Nanobody replacements against a DUF4440 domain-containing protein

A methionine on a loop is the landmark of this site on the target, a DUF4440 domain-containing protein from Aspergillaceae. The site also takes in nonpolar side chains from strands and a helix, and a glutamate on another loop. All structures here are computed, and each verdict comes from a prediction about the interface rather than from a binding measurement.

Target sequence: MDPAEIKACERKTWDALCKSGSSLIPLLAEDSIMLFPGGMTLSKHSTPSLESVLTSEMFVPWQKYTISEDEVRFLDSQATSALITYRVVAERPGEENPIVFQALCSSTWRKSNQPQRDSGQWEMVSHQQTPI

Starting nanobody (VHH): EVQLVESGGGLVQPGRSLTLSCAASGFTVSKYQMGWYRQAPGKQRELVAAIAGDLLLYIDSVRGRFTISRDNAKNSIYLQMNSLRPEDTALYYCARARYLGFDTSAVAYWGQGTQVTVSS

Folding the sequences together gives this model.
């Protein structure tokens, strides 16, 4: 079981969010649920949908981020599900100074349930941010 | 000078309605994420509803009862609060933020608040 693969997957989601909200969508499971600060639960079926929030013109990409204290736990003996927990510090543009965001985060990753042997295809099932 | 001035609070019985208004000056409301937050005594300030472009966002406890709206001609936002409950009792704040994220650290400007009290 290689925790580095899950850590790389998580960093890809933050790299995507530095580019655009829509760049995150290919990394998400169909049944993904995101729990954002302010009591915002977003999914494919929420109103507004997760996709509509990520593709909104009001979405502001992160300028940069730093992940620390990242730990991975595989949730089954065949390593087809994993939990990652970590701390993030991220910045977005502000009017005068950058807006700094800090959070404790968790994400759940699942391997695709395809019949194919695409073992590198992890998808994010859930993500939660607790601001600090 | 950015200013947010809330009005429309009051004392009402459970099941009744109120409309809160927030008149903004010094900026154009349609260009920013705007929101209503509330703070009950001894509690942290929490999001109630937000409007960002065409997106309307509500916390679960108010969905279906509260409606946020924007009037660009009056540079104002509103919160229509129907079927009020005692747990809705709080000081309600108008707020401006810049990004999709509704924790209080994302807020750039707060109004002074308007009190809503729901009691028998």
């Amino acid at each position: 079981m290689d925790p580095a693969e899950i850590k790389a997957c998580e960093r890809k989601t933050w790299d995507a969010l530095c580019k655009s909200g829509s760049s995150l969508i290919p990394l998400l499971a169909e049944d993904s649920i995101m729990l954002f600060p302010g009591g915002m639960t977003l999914s494919k079926h929420s109103t507004p949908s997760l996709e509509s929030v990520l593709t909104s013109e009001m979405f502001v990409p992160w300028q940069k981020y730093t992940i620390s204290e990242d730990e991975v736990r595989f949730l089954d003996s065949q390593a087809t599900s994993a939990l990652i927990t970590y701390r993030v510090v991220a910045e977005r543009p502000g009017e005068e100074n950058p807006i700094v965001f800090q959070a404790l985060c968790s994400s759940t990753w699942r391997k695709s349930n395809q019949p194919q042997r695409d073992s590198g295809q992890w998808e994010m099932v859930s993500h939660q941010q607790t601001p600090i | 000078e950015v200013q947010l001035v809330e009005s429309g609070g009051g004392l009402v019985q459970p099941g009744r309605s109120l409309t809160l208004s927030c008149a903004a000056s010094g900026f154009t409301v349609s260009k920013y994420q705007m929101g209503w937050y509330r703070q009950a005594p001894g509690k942290q300030r929490e999001l109630v509803a937000a409007i960002a472009g065409d997106l309307l966002l509500y916390i679960d406890s108010v969905r279906g009862r509260f409606t946020i709206s924007r009037d660009n001609a009056k540079n104002s936002i509103y919160l229509q609060m129907n079927s009020l409950r005692p747990e809705d009792t709080a000081l309600y704040y108008c707020a401006r933020a810049r990004y999709l994220g509704f924790d209080t650290s994302a807020v750039a400007y707060w109004g002074q608040g308007t009190q809503v009290t729901v009691s028998s």

Numbering runs sequentially along each chain, not by an antibody scheme. At the start, the binder's CDR2 puts A52 against that methionine, target M58, while binder L55 and L57 cover target M40, P48, S52 and V53. CDR3 adds nonpolar contacts and a salt bridge from binder R96 to target E95. Every replacement is in the binder, and each mutant is compared with the parent sequence, meaning the best design up to that point.

1. D103->I changes a CDR3 aspartate that rests against target P37. The mutant ranks far lower. It cannot be placed reliably on the target, so there are no new contacts to read. Possibly the loop needs a polar side chain here, or cannot accommodate a beta-branched one.

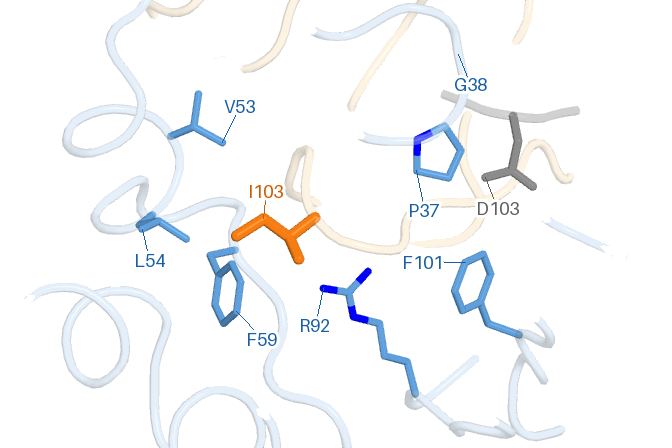
D103->I laid onto the parent's pose near target P37, G38 and F101, with the old side chain gray, the new one orange and target residues blue. Dashes in these pictures mark polar contacts in a single prediction; some don't hold up in repeat predictions, and the text doesn't count them.

2. G53->Y/L56->V alters CDR2 residues that only graze target M58 and P48, respectively. Predicted affinity is much lower, and no dependable binding arrangement emerges. A large ring in place of glycine could crowd the loop, but the valine may share the blame.

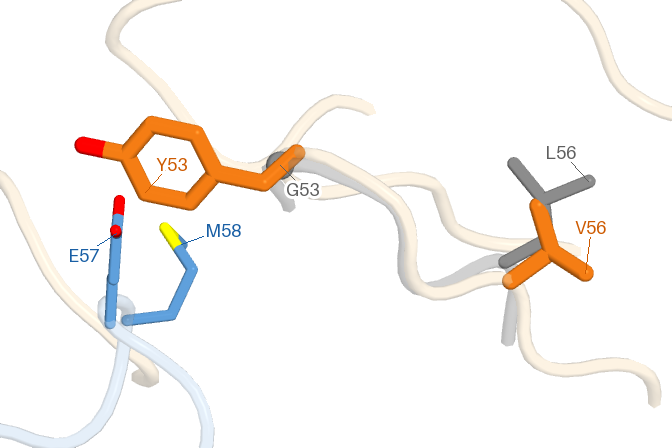
G53->Y/L56->V, with target E57 and M58.

3. L100->V/Y109->L shrinks a CDR3 leucine lying against target V53 and M58, along with a tyrosine that just reaches target E95. The modelled interface deteriorates sharply, leaving the binder's position uncertain. Lost nonpolar reach at position 100 is a plausible cause, although neither replacement is tested alone.

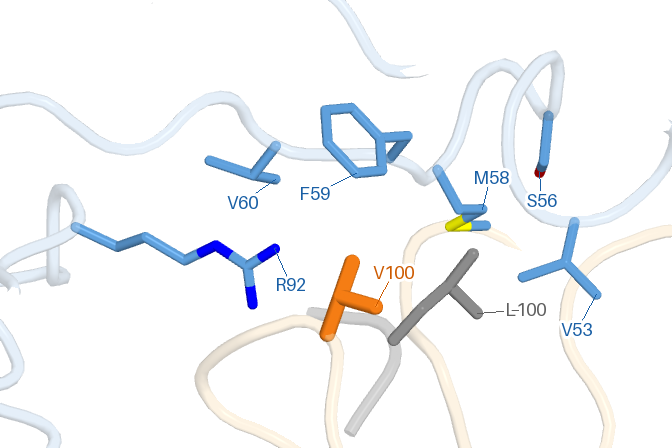
L100->V overlaid on the parent's pose, among target V53, M58 and F59.

4. G53->R puts a long, positive side chain where the CDR2 glycine brushes target M58. This mutant underperforms in silico. The arginine forms a salt bridge with target E57, but the one between binder R96 and target E95 disappears. A new charge pair may be poor value when it comes at the expense of an existing one.

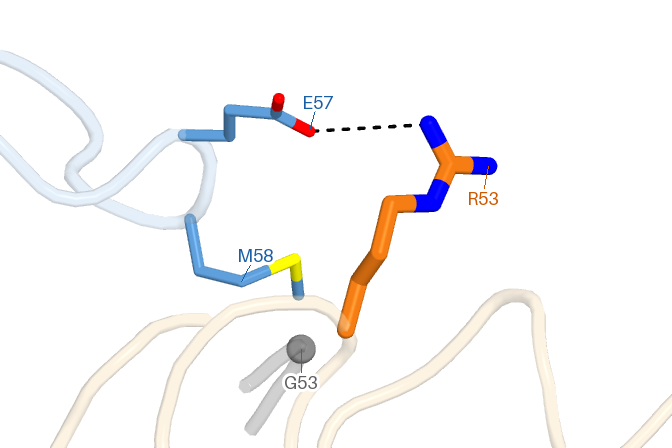
G53->R beside target E57 and M58.

5. R98->F/F102->M replaces a CDR3 arginine in marginal contact with target P93 and a phenylalanine lying on target M40. The modelled interaction gets weaker. Binder F98 now meets target G94, E95 and I99, binder M102 keeps target M40, and binder D103 gains target F101. These contacts do not explain the decline, a reminder that touching more of the target need not help.

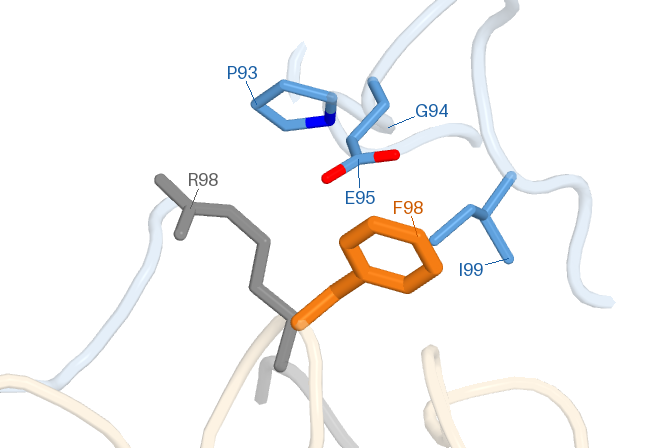
R98->F with target P93, G94, E95 and I99.

6. A52->S adds a hydroxyl to the CDR2 alanine that sits against target M58. It ranks far below the parent sequence, which is still the starting design. No trustworthy complex is predicted, so the reason is a guess: a polar group may be hard to bury against methionine without a hydrogen-bond partner.

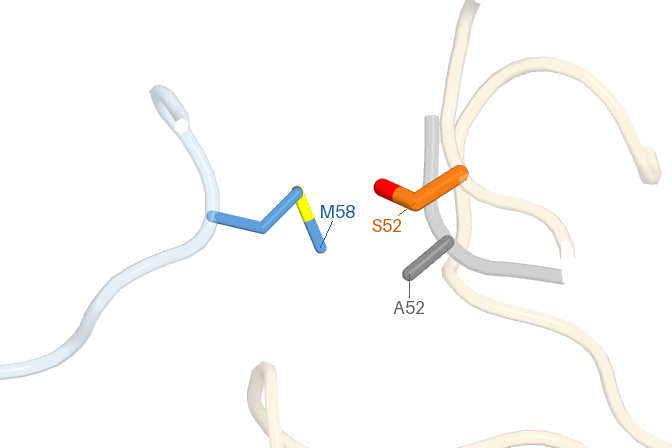
A52->S next to target M58.

7. L57->F puts an aromatic ring in place of the CDR2 leucine that contacts target M40 and P48. Predicted affinity is much higher, and the mutant becomes the parent sequence. The phenylalanine keeps both partners and also reaches target V53. Its broader, flat side chain probably fills this nonpolar patch more completely than leucine does.

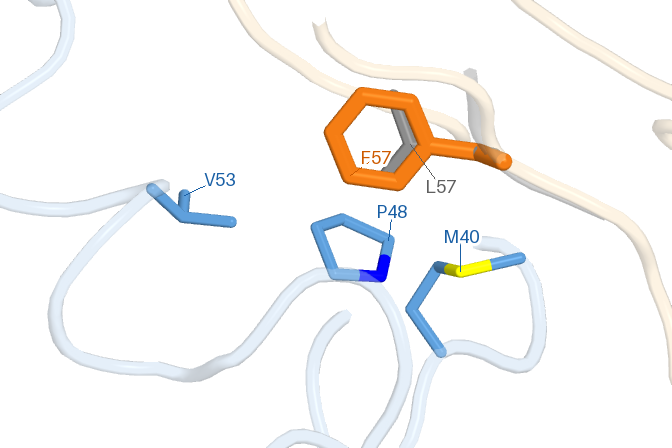
L57->F among target M40, P48 and V53.

8. Q33->M/A108->K changes a CDR1 glutamine that skims target M58 and a CDR3 alanine with no lasting target contact. The modelled interface improves, and both replacements carry forward. Binder M33 has no stable partner, whereas K108 forms salt bridges with target E95 and E96. Matching this acidic loop with a positive charge is a reasonable explanation, but the pair does not separate the lysine's effect from the methionine's.

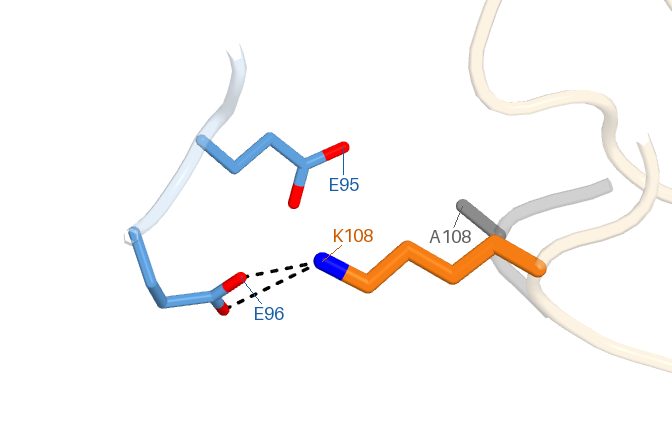
A108->K with target E95 and E96.

9. F57->W enlarges the CDR2 ring that lies against target M40, P48 and V53. The mutant ranks lower. Of those partners, tryptophan retains only P48, and the hydrogen bond from binder framework R63 to the backbone of target T47 is lost. The patch seems to have a preferred size, with leucine underfilling it and tryptophan too bulky to settle in.

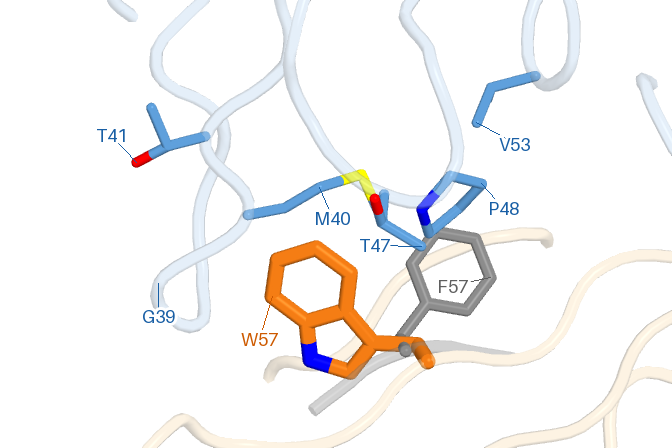
F57->W near target M40, T47, P48 and V53.

10. S30->D introduces a negative charge at a CDR1 serine on the fringe of target M58. Predicted affinity is essentially unchanged, so the parent sequence stays. The aspartate is just as peripheral as the serine, presumably too far out for its charge to matter.

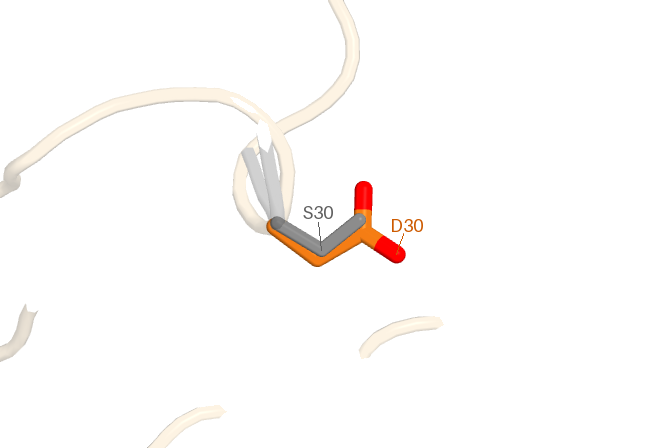
S30->D, with no target residue close enough to be drawn.

11. A52->S/K108->A makes the alanine against target M58 polar and removes the lysine paired with target E95 and E96. The result is a weaker modelled interaction. Binder S52 only grazes target M58, and A108 holds no consistent contact. Either loss could contribute, and because serine at 52 is already unfavorable alone in mutant 6, this does not establish what the lysine is worth.

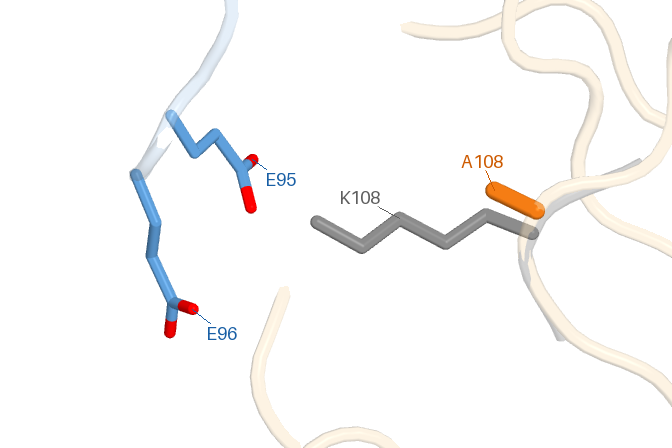
K108->A alongside target E95 and E96.

12. D103->P places a rigid residue where the CDR3 aspartate meets target P37. In silico, it underperforms the parent sequence. The proline makes only glancing contact with target G38, and binder F102 loses its packing there, although binder M33 picks up target M58. Proline and isoleucine both restrict the backbone and remove a charge, so the aspartate may help through loop shape, polarity or both.

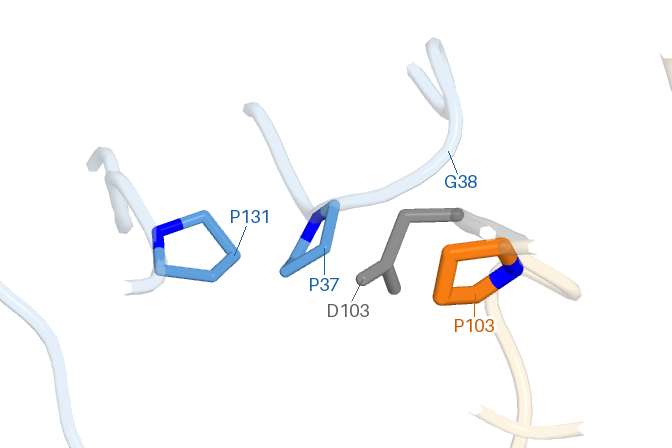
D103->P with target P37, G38 and P131.

13. R96->N/Y99->R replaces the CDR3 arginine that pairs with target E95 and the tyrosine that, in this parent sequence, leans on target I99. Predicted affinity drops steeply. Binder N96 has no persistent contact, and R99 lies against target V60 without restoring the salt bridge. Positive charge apparently has to be in a particular place, though losing the aromatic ring may also matter.

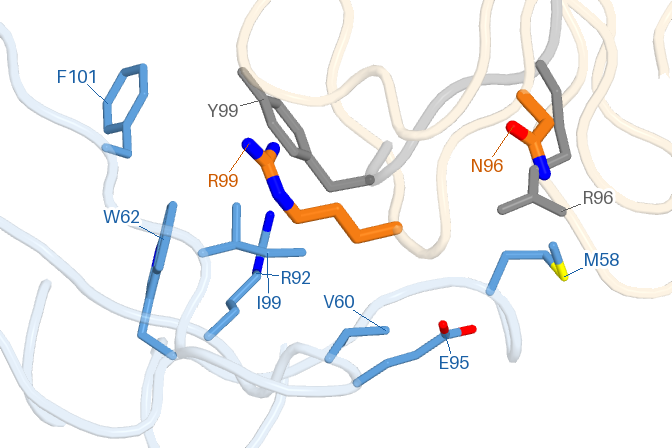
R96->N/Y99->R near target V60, R92, E95 and I99.

14. F102->W expands the CDR3 ring that covers target G38 and M40. The modelled interface deteriorates. Tryptophan keeps the same partners and binder Y99 gains target R92, so the contacts offer no clear explanation. The larger ring may simply fit less well so close to the target's backbone.

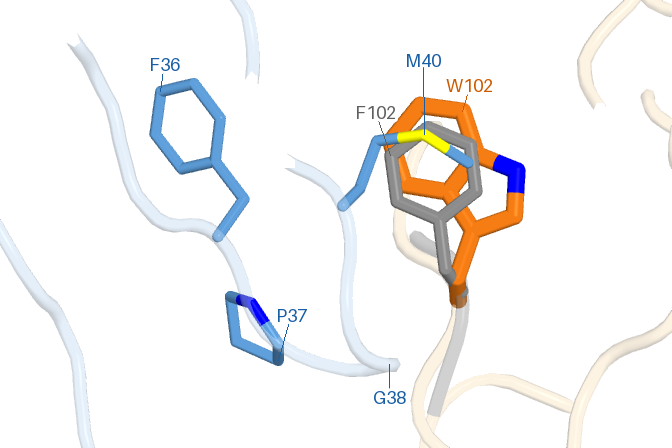
F102->W with target F36, P37, G38 and M40.

15. L55->Y/F102->M changes the CDR2 leucine seated on target P48, S52 and V53, together with the CDR3 phenylalanine on target G38 and M40. This pair ranks much lower, and its placement on the target is unresolved. Methionine at 102 still allows a defined complex in mutant 5, which casts suspicion on the bulkier, more polar tyrosine, but the backgrounds differ and neither replacement is isolated.

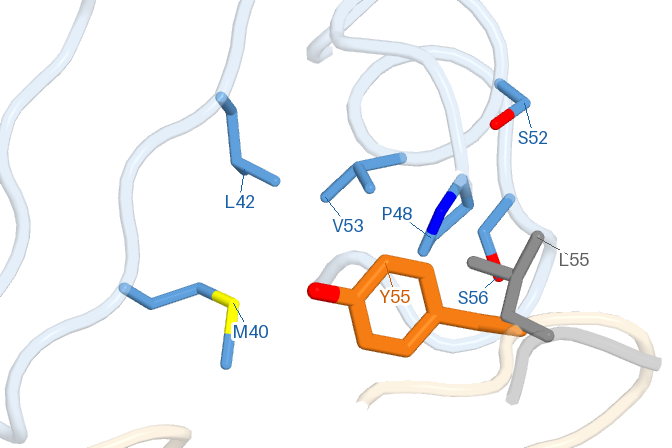
L55->Y superimposed on the parent's pose, near target P48, S52 and V53.

16. Y99->F removes the hydroxyl from the CDR3 tyrosine that touches target I99. The modelled interaction gets stronger, and the replacement is kept. The ring now lies against target V53, M58 and F59, probably because it can enter a nonpolar patch without burying a hydroxyl. Other contacts shift too: binder Y32 gains a hydrogen bond to target E95, binder R98 moves from target I99 to F101, and binder L100 reaches target F36. The hydrogen bond from binder R63 to target T47 and the salt bridge from binder K108 to target E95 are lost, so the gain likely reflects the whole rearrangement.

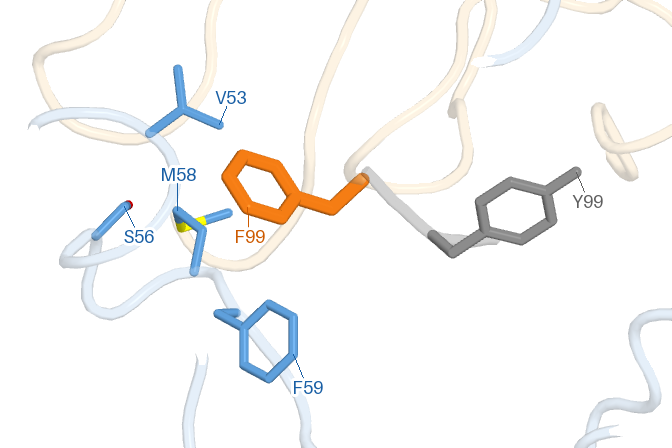
Y99->F, with the old binder laid onto the new pose, near target V53, S56, M58 and F59.

17. G53->A adds a methyl group to the CDR2 glycine at the edge of target M58. It ranks about level with the parent sequence and is not adopted. Alanine settles against target E57 and M58 with no evident benefit. Taken with the arginine and tyrosine mutants, this suggests that the position is best suited to small residues.

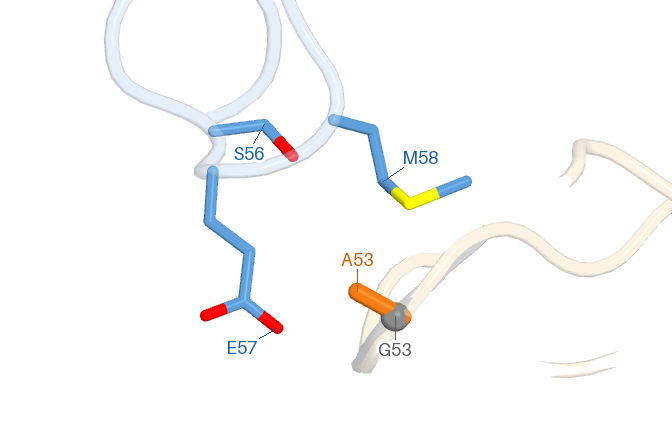
G53->A beside target S56, E57 and M58.

The best design is mutant 16, which carries Q33->M/L57->F/Y99->F/A108->K relative to the start. It ranks far higher than the starting nanobody, and its interface is predicted with confidence.

Final sequence: EVQLVESGGGLVQPGRSLTLSCAASGFTVSKYMMGWYRQAPGKQRELVAAIAGDLLFYIDSVRGRFTISRDNAKNSIYLQMNSLRPEDTALYYCARARFLGFDTSAVKYWGQGTQVTVSS

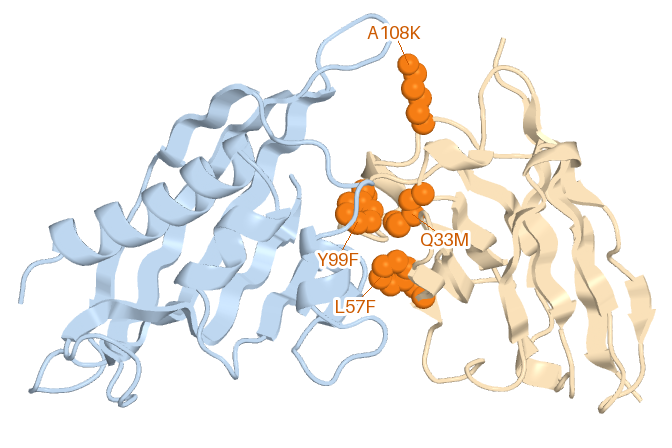
The whole final complex, with the target pale blue, the binder pale orange and the side chains that differ from the start as orange spheres.

Against this target, the predictions favor closely fitted nonpolar side chains. The clearest cases are phenylalanine at binder 57, against target M40, P48 and V53, and at binder 99, against target V53, M58 and F59. Phenylalanine is also preferred at binder 102, where it covers target G38, G39 and M40 while its backbone hydrogen-bonds to that of target P37. Alanine at binder 52 suits target M58. Binder L55 and L100 complete the nonpolar surface, though they are only tested in paired replacements.

At the acidic loop, the favored design meets target E95 with a salt bridge from binder R96 and a hydrogen bond from binder Y32. Binder K108 is supported only jointly with M33. The predictions also favor keeping aspartate at binder 103 and glycine or alanine at binder 53. In the binder, they argue against tryptophan at 57 or 102, a hydroxyl at 52 or 99, isoleucine or proline at 103, and replacements that cost R96 its salt bridge with target E95.